The target is integrase, or possibly one domain of it: MGKVVTFRTTARRDESWAVVAFTGRGTRIASIYPTRAAAEADCEWRNRQVAAYRNFLERNEIAIPRHTIRPYRRADLPRAWRPLPALGFLHGQC

The starting design is a 92-residue minibinder: SAEERLEELDEFLERNIEDGVSEEDQAQFLNKLDIFEEEFKKMSKKEKREIIKKFRKMIRKFRRRIKKSGSENKMKLENMLLVLKVFLKILS

Predicted structure:
């Protein structure tokens, strides 16, 4: 049983909406948006991209990421943080 | 031949840069990798080294073209590039 992740339906004043990638080993902030709708659209798009390549990933025993959204403070991002492509988890596989 | 399949893959990538990438194109991309791999396995060790050099050249060209393409399809093209790099590593 992994840790329980709860989410809020509203963002606080200093929060935006992050798209979070889960890879089985941890989580990463893939992107961040000022609105929930934008984050939801990107999250859905990212999951569709992963789905398009699922068979390739499974055949090569590469962990399949999932994306979800949550409120997140932009100020909490590391200074060097950059947005990730939907398959950005593959950078370590190259 | 593997050379013919690689040429077809290169032309496919070029078309995607210019015309965009549909979900159907993503499936075709993976099919073209499978067909190339089938031909690759038939090659001698020396032939494999030569075709791998050509594959790397194709990847470098594709990367340069992605940078020039602007932003409309860039993320989908970057996904394809990442898959190509992993695929090449698996073959090598």
């Amino acid at each position: 049983m992994g840790k329980v992740v709860t989410f809020r339906t509203t963002a606080r004043r200093d929060e935006s909406w992050a798209v979070v990638a889960f890879t089985g080993r941890g989580t990463r902030i893939a992107s961040i948006y000022p609105t929930r709708a934008a984050a939801e659209a990107d999250c859905e798009w990212r999951n569709r991209q992963v789905a398009a390549y699922r068979n390739f990933l499974e055949r090569n025993e590469i962990a399949i990421p999932r994306h979800t959204i949550r409120p997140y403070r932009r100020a909490d991002l590391p200074r060097a943080w950059r947005p990730l492509p939907a398959l950005g988890f593959l950078h370590g596989q190259c | 031949s593997a050379e013919e399949r690689l040429e077809e893959l290169d032309e496919f990538l070029e078309r995607n840069i210019e015309d965009g990438v549909s979900e159907e194109d993503q499936a075709q991309f993976l099919n073209k990798l499978d067909i190339f791999e089938e031909e690759f396995k038939k090659m001698s060790k020396k032939e494999k080294r030569e075709i791998i050099k050509k594959f790397r050249k194709m990847i470098r060209k594709f990367r340069r073209r992605i940078k020039k393409s602007g932003s409309e399809n860039k993320m989908k093209l970057e996904n394809m590039l990442l898959v190509l790099k992993v695929f090449l590593k698996i073959l090598s």

The target site combines a helical face, bearing aromatic Trp45, Tyr53 and Phe56 among polar Asp42, Arg48, Gln49 and Arg59, with a mostly looped stretch from Pro85 to Cys94. The binder meets it with helices 2 and 4.

All structures and binding outcomes here come from computation, and none from measurement. Each variant is built on and compared with the reference, the best design so far. Mutations are always in the binder.

## Variant 1

Problem: Is Val83Ala a neutral change as far as binding goes?

Solution: No, it is predicted to be detrimental. Val83, on helix 4, rests against the target's Tyr53 and Phe56. Alanine still reaches both rings, but probably fills the space beside them less well. Valine stays.

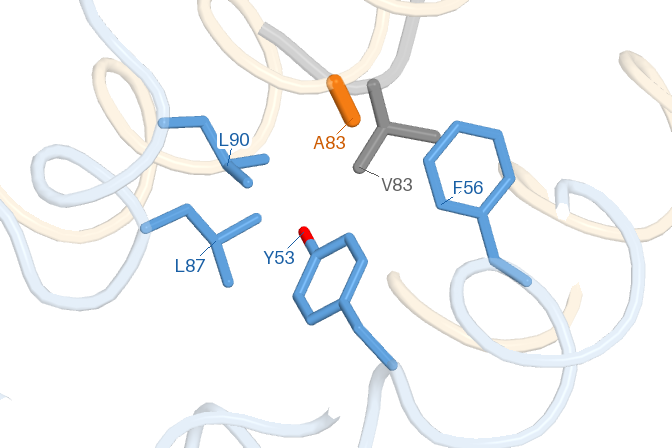
Val83Ala, with the old side chain gray, the new one orange, and target Tyr53, Phe56, Leu87 and Leu90 blue. In every panel, a dashed line is a polar contact in that particular model; the discussion ignores those that don't recur across predictions.

## Variant 2

Problem: Is Met75Lys something we would regret ordering?

Solution: No, it improves predicted binding. Both side chains lie against the target's Trp45 from helix 4, so the contacts alone do not explain the gain. A positive charge may suit the electron-rich ring and the target's nearby Asp42. This variant becomes the reference.

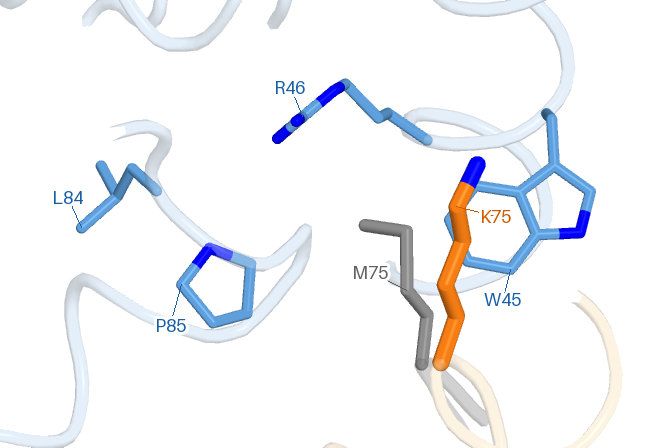
Met75Lys with target Trp45, Arg46, Leu84 and Pro85.

## Variant 3

Problem: Assess whether Asp34Glu, Lys75Leu, Lys85Tyr and Phe87Ile together damage binding.

Solution: They do; predicted binding suffers greatly. On helix 2, Glu34 loses aspartate's salt bridge to target Arg59, though binder Glu37 picks one up. On helix 4, Tyr85 lets go of target Cys94, Ile87 stays on target Phe56, and Leu75 meets target Trp45 and Pro85 without lysine's charge. No single mutation can be blamed, and none is kept.

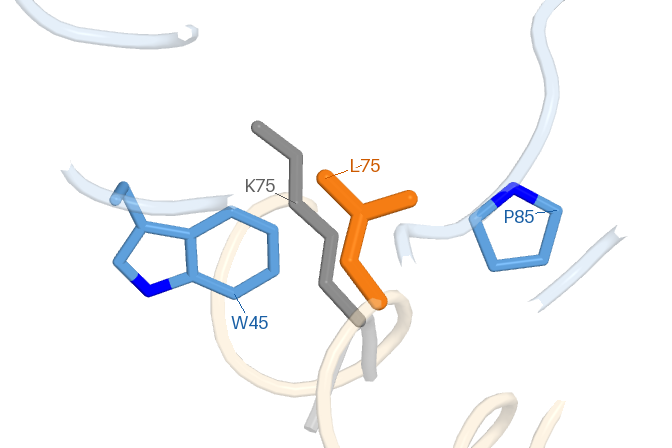
Lys75Leu with target Trp45 and Pro85.

## Variant 4

Problem: Could Met80Lys give the binder a tighter hold on the target?

Solution: No, the modelled hold is far looser. Either residue at this helix 4 position only grazes the target's Tyr53, so the contacts offer no explanation. Methionine may help pack the binder's own helices, where burying a charge would be costly. Met80 stays.

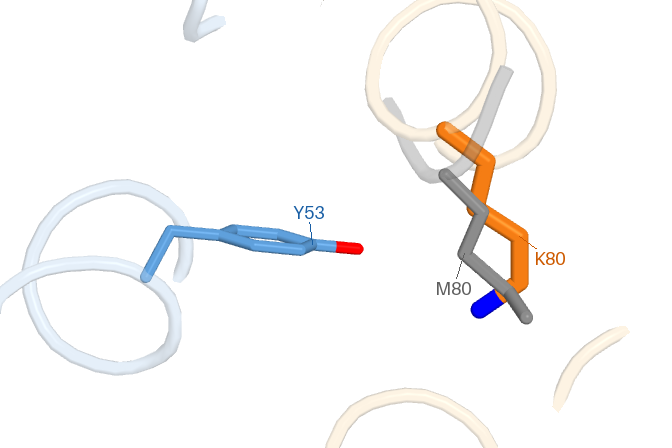
Met80Lys with target Tyr53.

## Variant 5

Problem: How does Lys75Arg look for binding?

Solution: Unremarkable, with predicted binding about the same. Arginine stays against the target's Trp45 and adds a salt bridge to its Asp42. Exposed ion pairs often gain little over contact with water, and either cation may already supply what this spot favors. The reference keeps lysine.

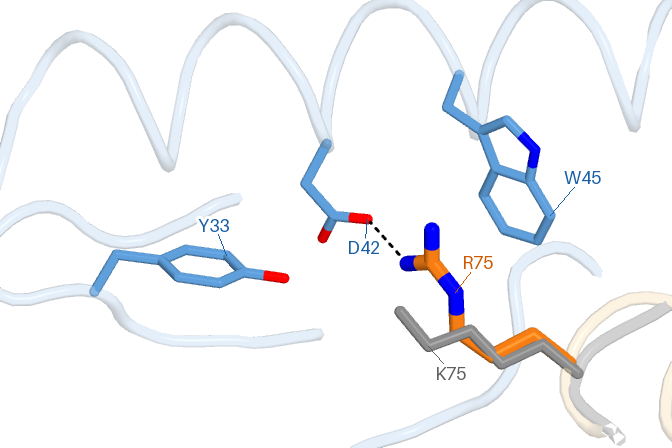
Lys75Arg with target Tyr33, Asp42 and Trp45.

## Variant 6

Problem: What consequence do Phe29Leu, Lys76His, Met80Asp and Leu82Met have for binding?

Solution: Computed binding becomes much weaker. Leu29, on helix 2, loses phenylalanine's contact with target Tyr53, and binder Asn79 loses its hydrogen bond to the backbone of target Leu87. On helix 4, His76 settles against target Trp45, while Met82 keeps leucine's partners. Asp80 puts a charge where lysine fares badly, making it a suspect, though an unproven one. The reference stands.

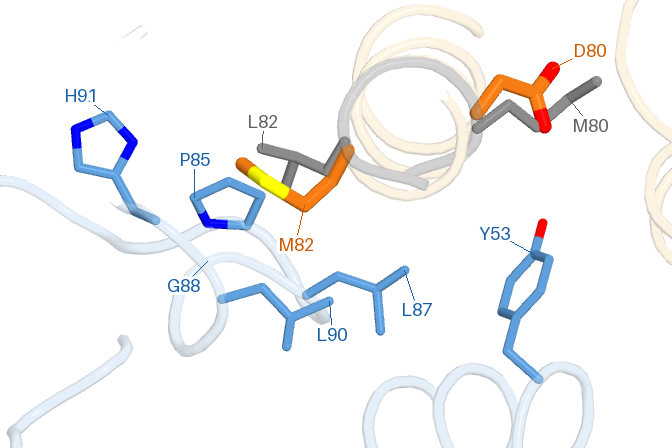
Leu82Met and Met80Asp with target Tyr53, Leu87, Leu90 and His91.

## Variant 7

Problem: Is Leu82Ile neutral for binding?

Solution: Yes, it is predicted to be about neutral. Leucine nestles among the target's Leu87, Leu90 and His91, and isoleucine keeps these while also reaching its Pro85. This largely nonpolar patch seems to accept either branching pattern at the same size. The reference keeps leucine.

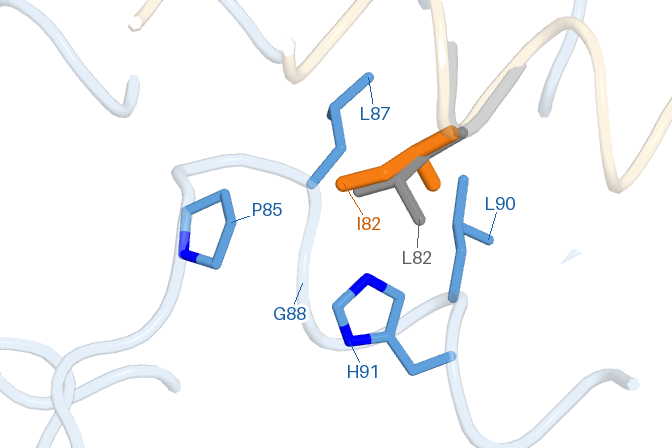
Leu82Ile with target Pro85, Leu87, Leu90 and His91.

## Variant 8

Problem: Would we regret ordering Asn79Met, Leu82Phe, Val83Met and Lys85Met together?

Solution: Probably; predicted binding gets far worse. Asn79, on helix 4, hydrogen-bonds to the target's Gln49 and Leu87 backbone, and methionine replaces those bonds with nonpolar contact. Phe82 leaves target Leu87 and Leu90, touching Gly88 and His91. Met83 keeps valine's aromatic partners, but Met85 loses target Cys94. Both lost hydrogen bonds and poorer fit may contribute. Nothing carries forward.

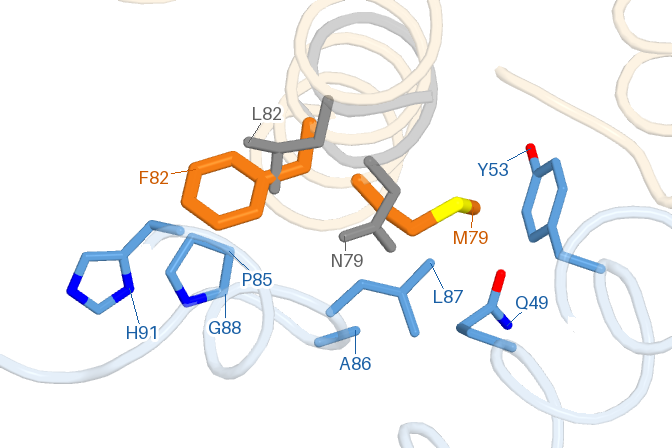
Asn79Met and Leu82Phe with target Gln49, Tyr53, Leu87, Gly88 and His91.

## Variant 9

Problem: Assess whether Lys75Ile, Lys76Ile, Asn79Thr and Phe87Leu harm binding.

Solution: They do; modelled binding suffers badly. Both isoleucines lie on target Trp45, and the new leucine stays on target Phe56. Thr79 bonds to the target's Ala86 backbone in place of its Gln49 and Leu87. Helix 2 also loses packing through Gln26 and Leu30, suggesting that changes on one helix can unsettle the other. The reference is unchanged.

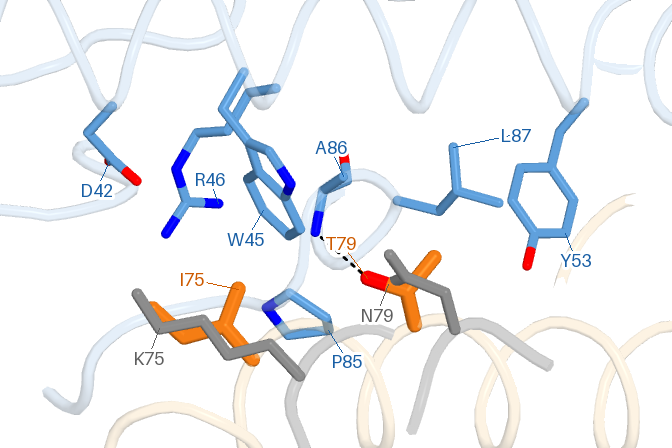
Asn79Thr and Lys75Ile with target Trp45, Tyr53, Ala86 and Leu87.

## Variant 10

Problem: Could Gln26Trp tighten the binder's hold?

Solution: No, a far looser hold is predicted. Gln26, on helix 2, hydrogen-bonds to the target's Gln49 and fits against its Ala52 and Tyr53. The variant cannot be placed reliably on the target, so its contacts are unknown. Tryptophan may simply be too bulky here. Glutamine stays.

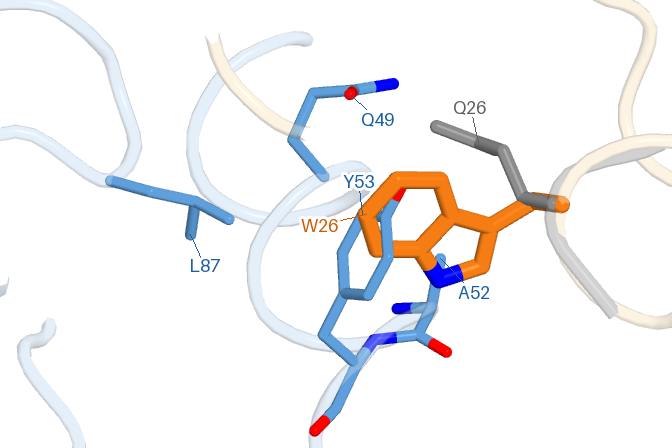
Gln26Trp, laid onto the reference's pose, with target Gln49, Ala52, Tyr53 and Leu87.

## Variant 11

Problem: How do Leu30Phe, Asn79Leu, Leu82Phe and Ile90Val look for binding?

Solution: Poor; computed binding deteriorates sharply. Phe30, on helix 2, retains target Tyr53 and Phe56, but on helix 4, Phe82 loses target His91 and Val90 hardly reaches target Asn60. Leu79 touches a broad area without asparagine's hydrogen bonds. That again hints that these bonds matter, although the accompanying mutations prevent a firm conclusion. All are dropped.

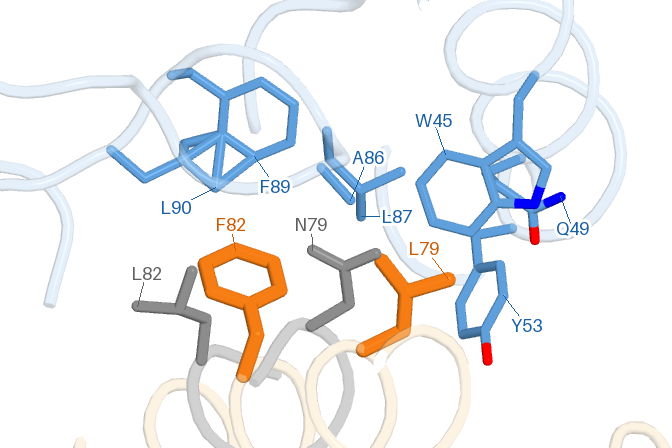
Asn79Leu and Leu82Phe with target Trp45, Gln49, Tyr53, Leu87 and Leu90.

## Variant 12

Problem: What do Glu72Met, Lys75Arg, Leu82Ile and Val86Phe together do to binding?

Solution: Predicted binding becomes stronger. Val86, on helix 4, touches the target's Phe56, Leu90 and Gln93; phenylalanine keeps these and extends to Asn60, Ile62 and Cys94, spanning the two parts of the site more fully. Arg75 pairs with target Asp42, though close to the like charge of target Arg46, and Ile82 adds target Pro85. Binder position 72 makes no lasting contact either way.

Since Lys75Arg and Leu82Ile are each neutral alone, Val86Phe is the likeliest source of the gain, but Glu72Met or a combined effect cannot be excluded. All four enter the new reference.

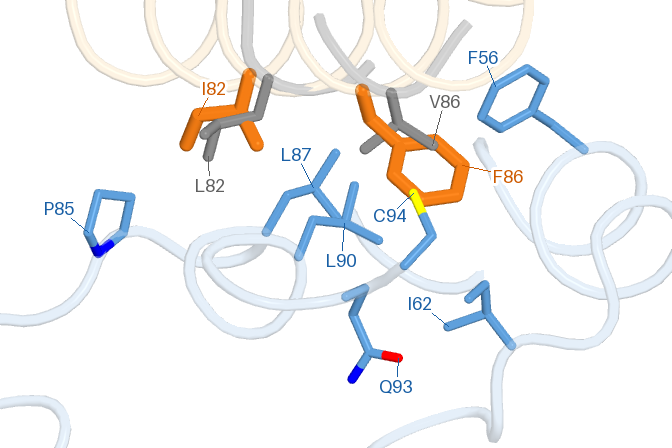
Val86Phe and Leu82Ile with target Phe56, Ile62, Pro85, Leu87, Leu90 and Cys94.

## Variant 13

Problem: Is Gln26Ile a neutral change for binding?

Solution: Yes, essentially neutral in the prediction. Isoleucine gives up the hydrogen bond to target Gln49, keeps target Tyr53 and gains target Ala52, while binder Asn79 also comes against that tyrosine. Extra packing may offset the lost bond. Taken with tryptophan, this suggests that size matters more than polarity here. The reference keeps glutamine.

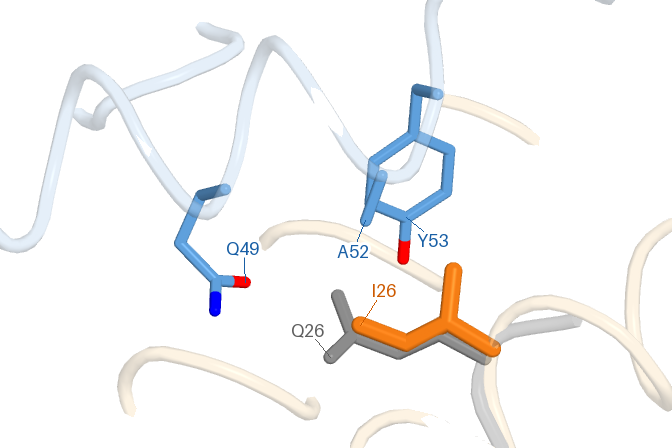
Gln26Ile with target Gln49, Ala52 and Tyr53.

## Variant 14

Problem: Is Lys89Arg an order we would regret?

Solution: Not really; expected binding is about the same. Near the end of helix 4, lysine leans on the target's Cys94, whereas arginine only brushes its Gly92, Gln93 and Cys94. Close packing at this edge appears to matter little. Lysine stays.

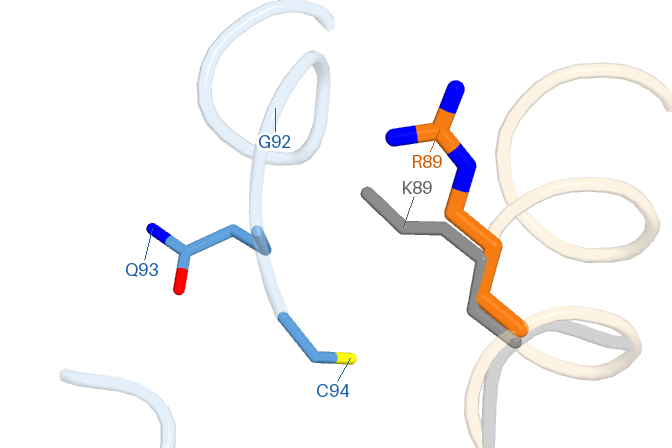
Lys89Arg with target Gly92, Gln93 and Cys94.

## Variant 15

Problem: Assess whether Asp34Asn damages binding.

Solution: It doesn't; predicted binding is stable. The salt bridge to the target's Arg59 becomes a hydrogen bond from a neutral side chain of similar shape. A polar partner seems sufficient, even without the charge. The reference keeps aspartate.

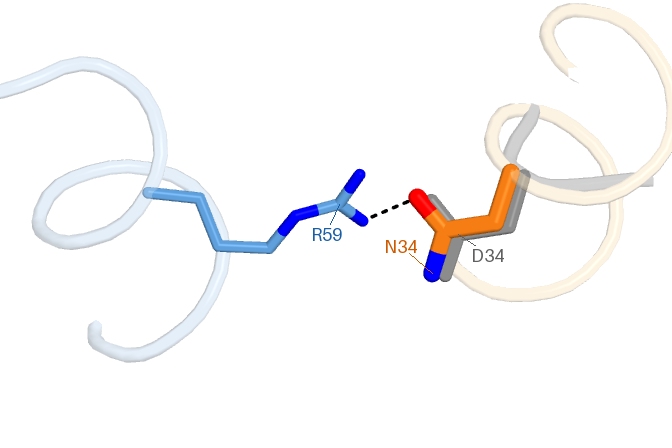
Asp34Asn with target Arg59.

## Variant 16

Problem: Could Gln26Val, Leu30Arg, Asp34Trp and Phe86Ser give a tighter hold?

Solution: No, the computed hold is much looser. No trustworthy bound arrangement emerges, so we can reason only from the old contacts. Arg30 brings a charge where leucine meets target Tyr53 and Phe56, Ser86 removes a broadly packed ring, and Val26 and Trp34 replace the polar partners of target Gln49 and Arg59. Any of these could contribute, and none is kept.

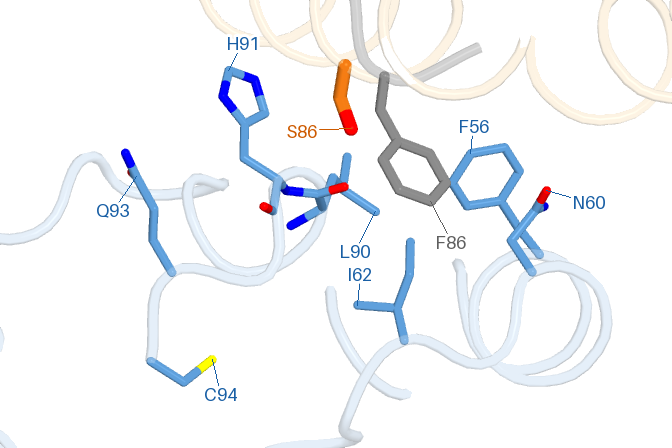
Phe86Ser with target Phe56, Asn60, Ile62, Leu90, Gln93 and Cys94.

## Variant 17

Problem: How does Glu23Leu look for binding?

Solution: Unremarkable, with modelled binding about unchanged. Glu23, on helix 2, forms a salt bridge with target Arg48 in the starting design but only skims it in the reference. Leucine likewise just reaches target Ala52, suggesting a peripheral position. Binder Phe87 also loses contact with target Phe56, at no evident cost. Glutamate stays.

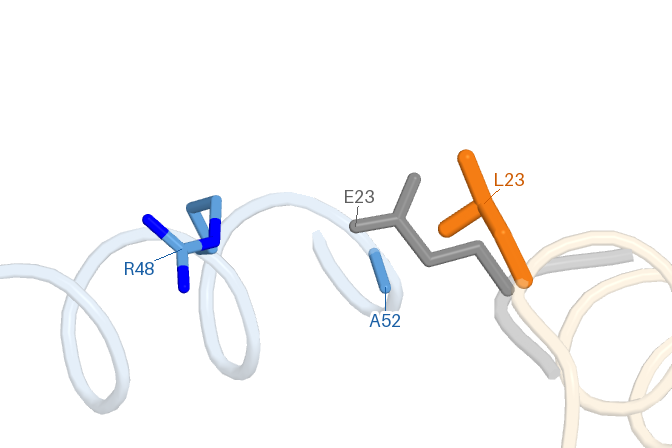
Glu23Leu with target Arg48 and Ala52.

## The resulting design

The best design overall is variant 12: SAEERLEELDEFLERNIEDGVSEEDQAQFLNKLDIFEEEFKKMSKKEKREIIKKFRKMIRKFRRRIKKSGSMNKRKLENMLIVLKFFLKILS

It differs from the start by Glu72Met, Met75Arg, Leu82Ile and Val86Phe. It is predicted to bind far better, and its interface is modelled with confidence.

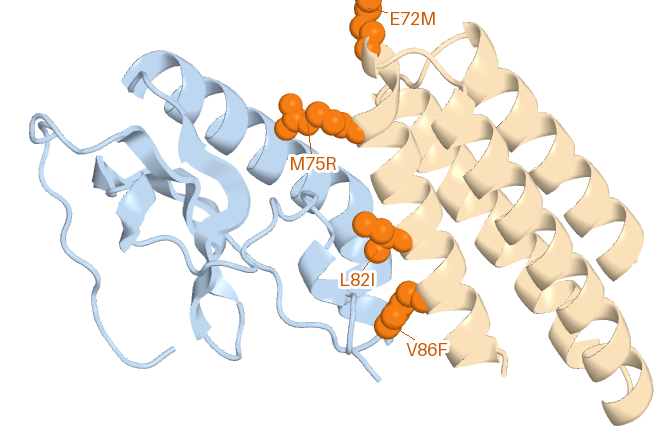
The final complex, with the target pale blue, the binder pale orange and the side chains that differ from the start as orange spheres.

## What this target wants

The predictions favor a nonpolar surface covering the target's Tyr53, Phe56, Leu87 and Leu90. The binder supplies it through Phe29 and Leu30 on helix 2 and positions 82, 83, 86 and 87 on helix 4. Leucine or isoleucine serves at 82, valine beats alanine at 83, and phenylalanine probably helps at 86.

Around that surface, they favor lysine or arginine at binder position 75, beside target Trp45 and Asp42. They also appear to favor the hydrogen bonds from binder Asn79 to the target's Gln49 and Leu87 backbone, although this asparagine is never changed alone. Binder position 26 accepts glutamine or isoleucine, 34 accepts aspartate or asparagine, and 23 and 89 tolerate the substitutions tried.

They argue against a charge at binder position 80 and tryptophan at 26. Phenylalanine at 82 and arginine at 30 also deserve caution, though both appear only alongside other mutations. Added contacts alone do not ensure better predicted binding: each side chain needs the size and polarity that its place on the target can accommodate.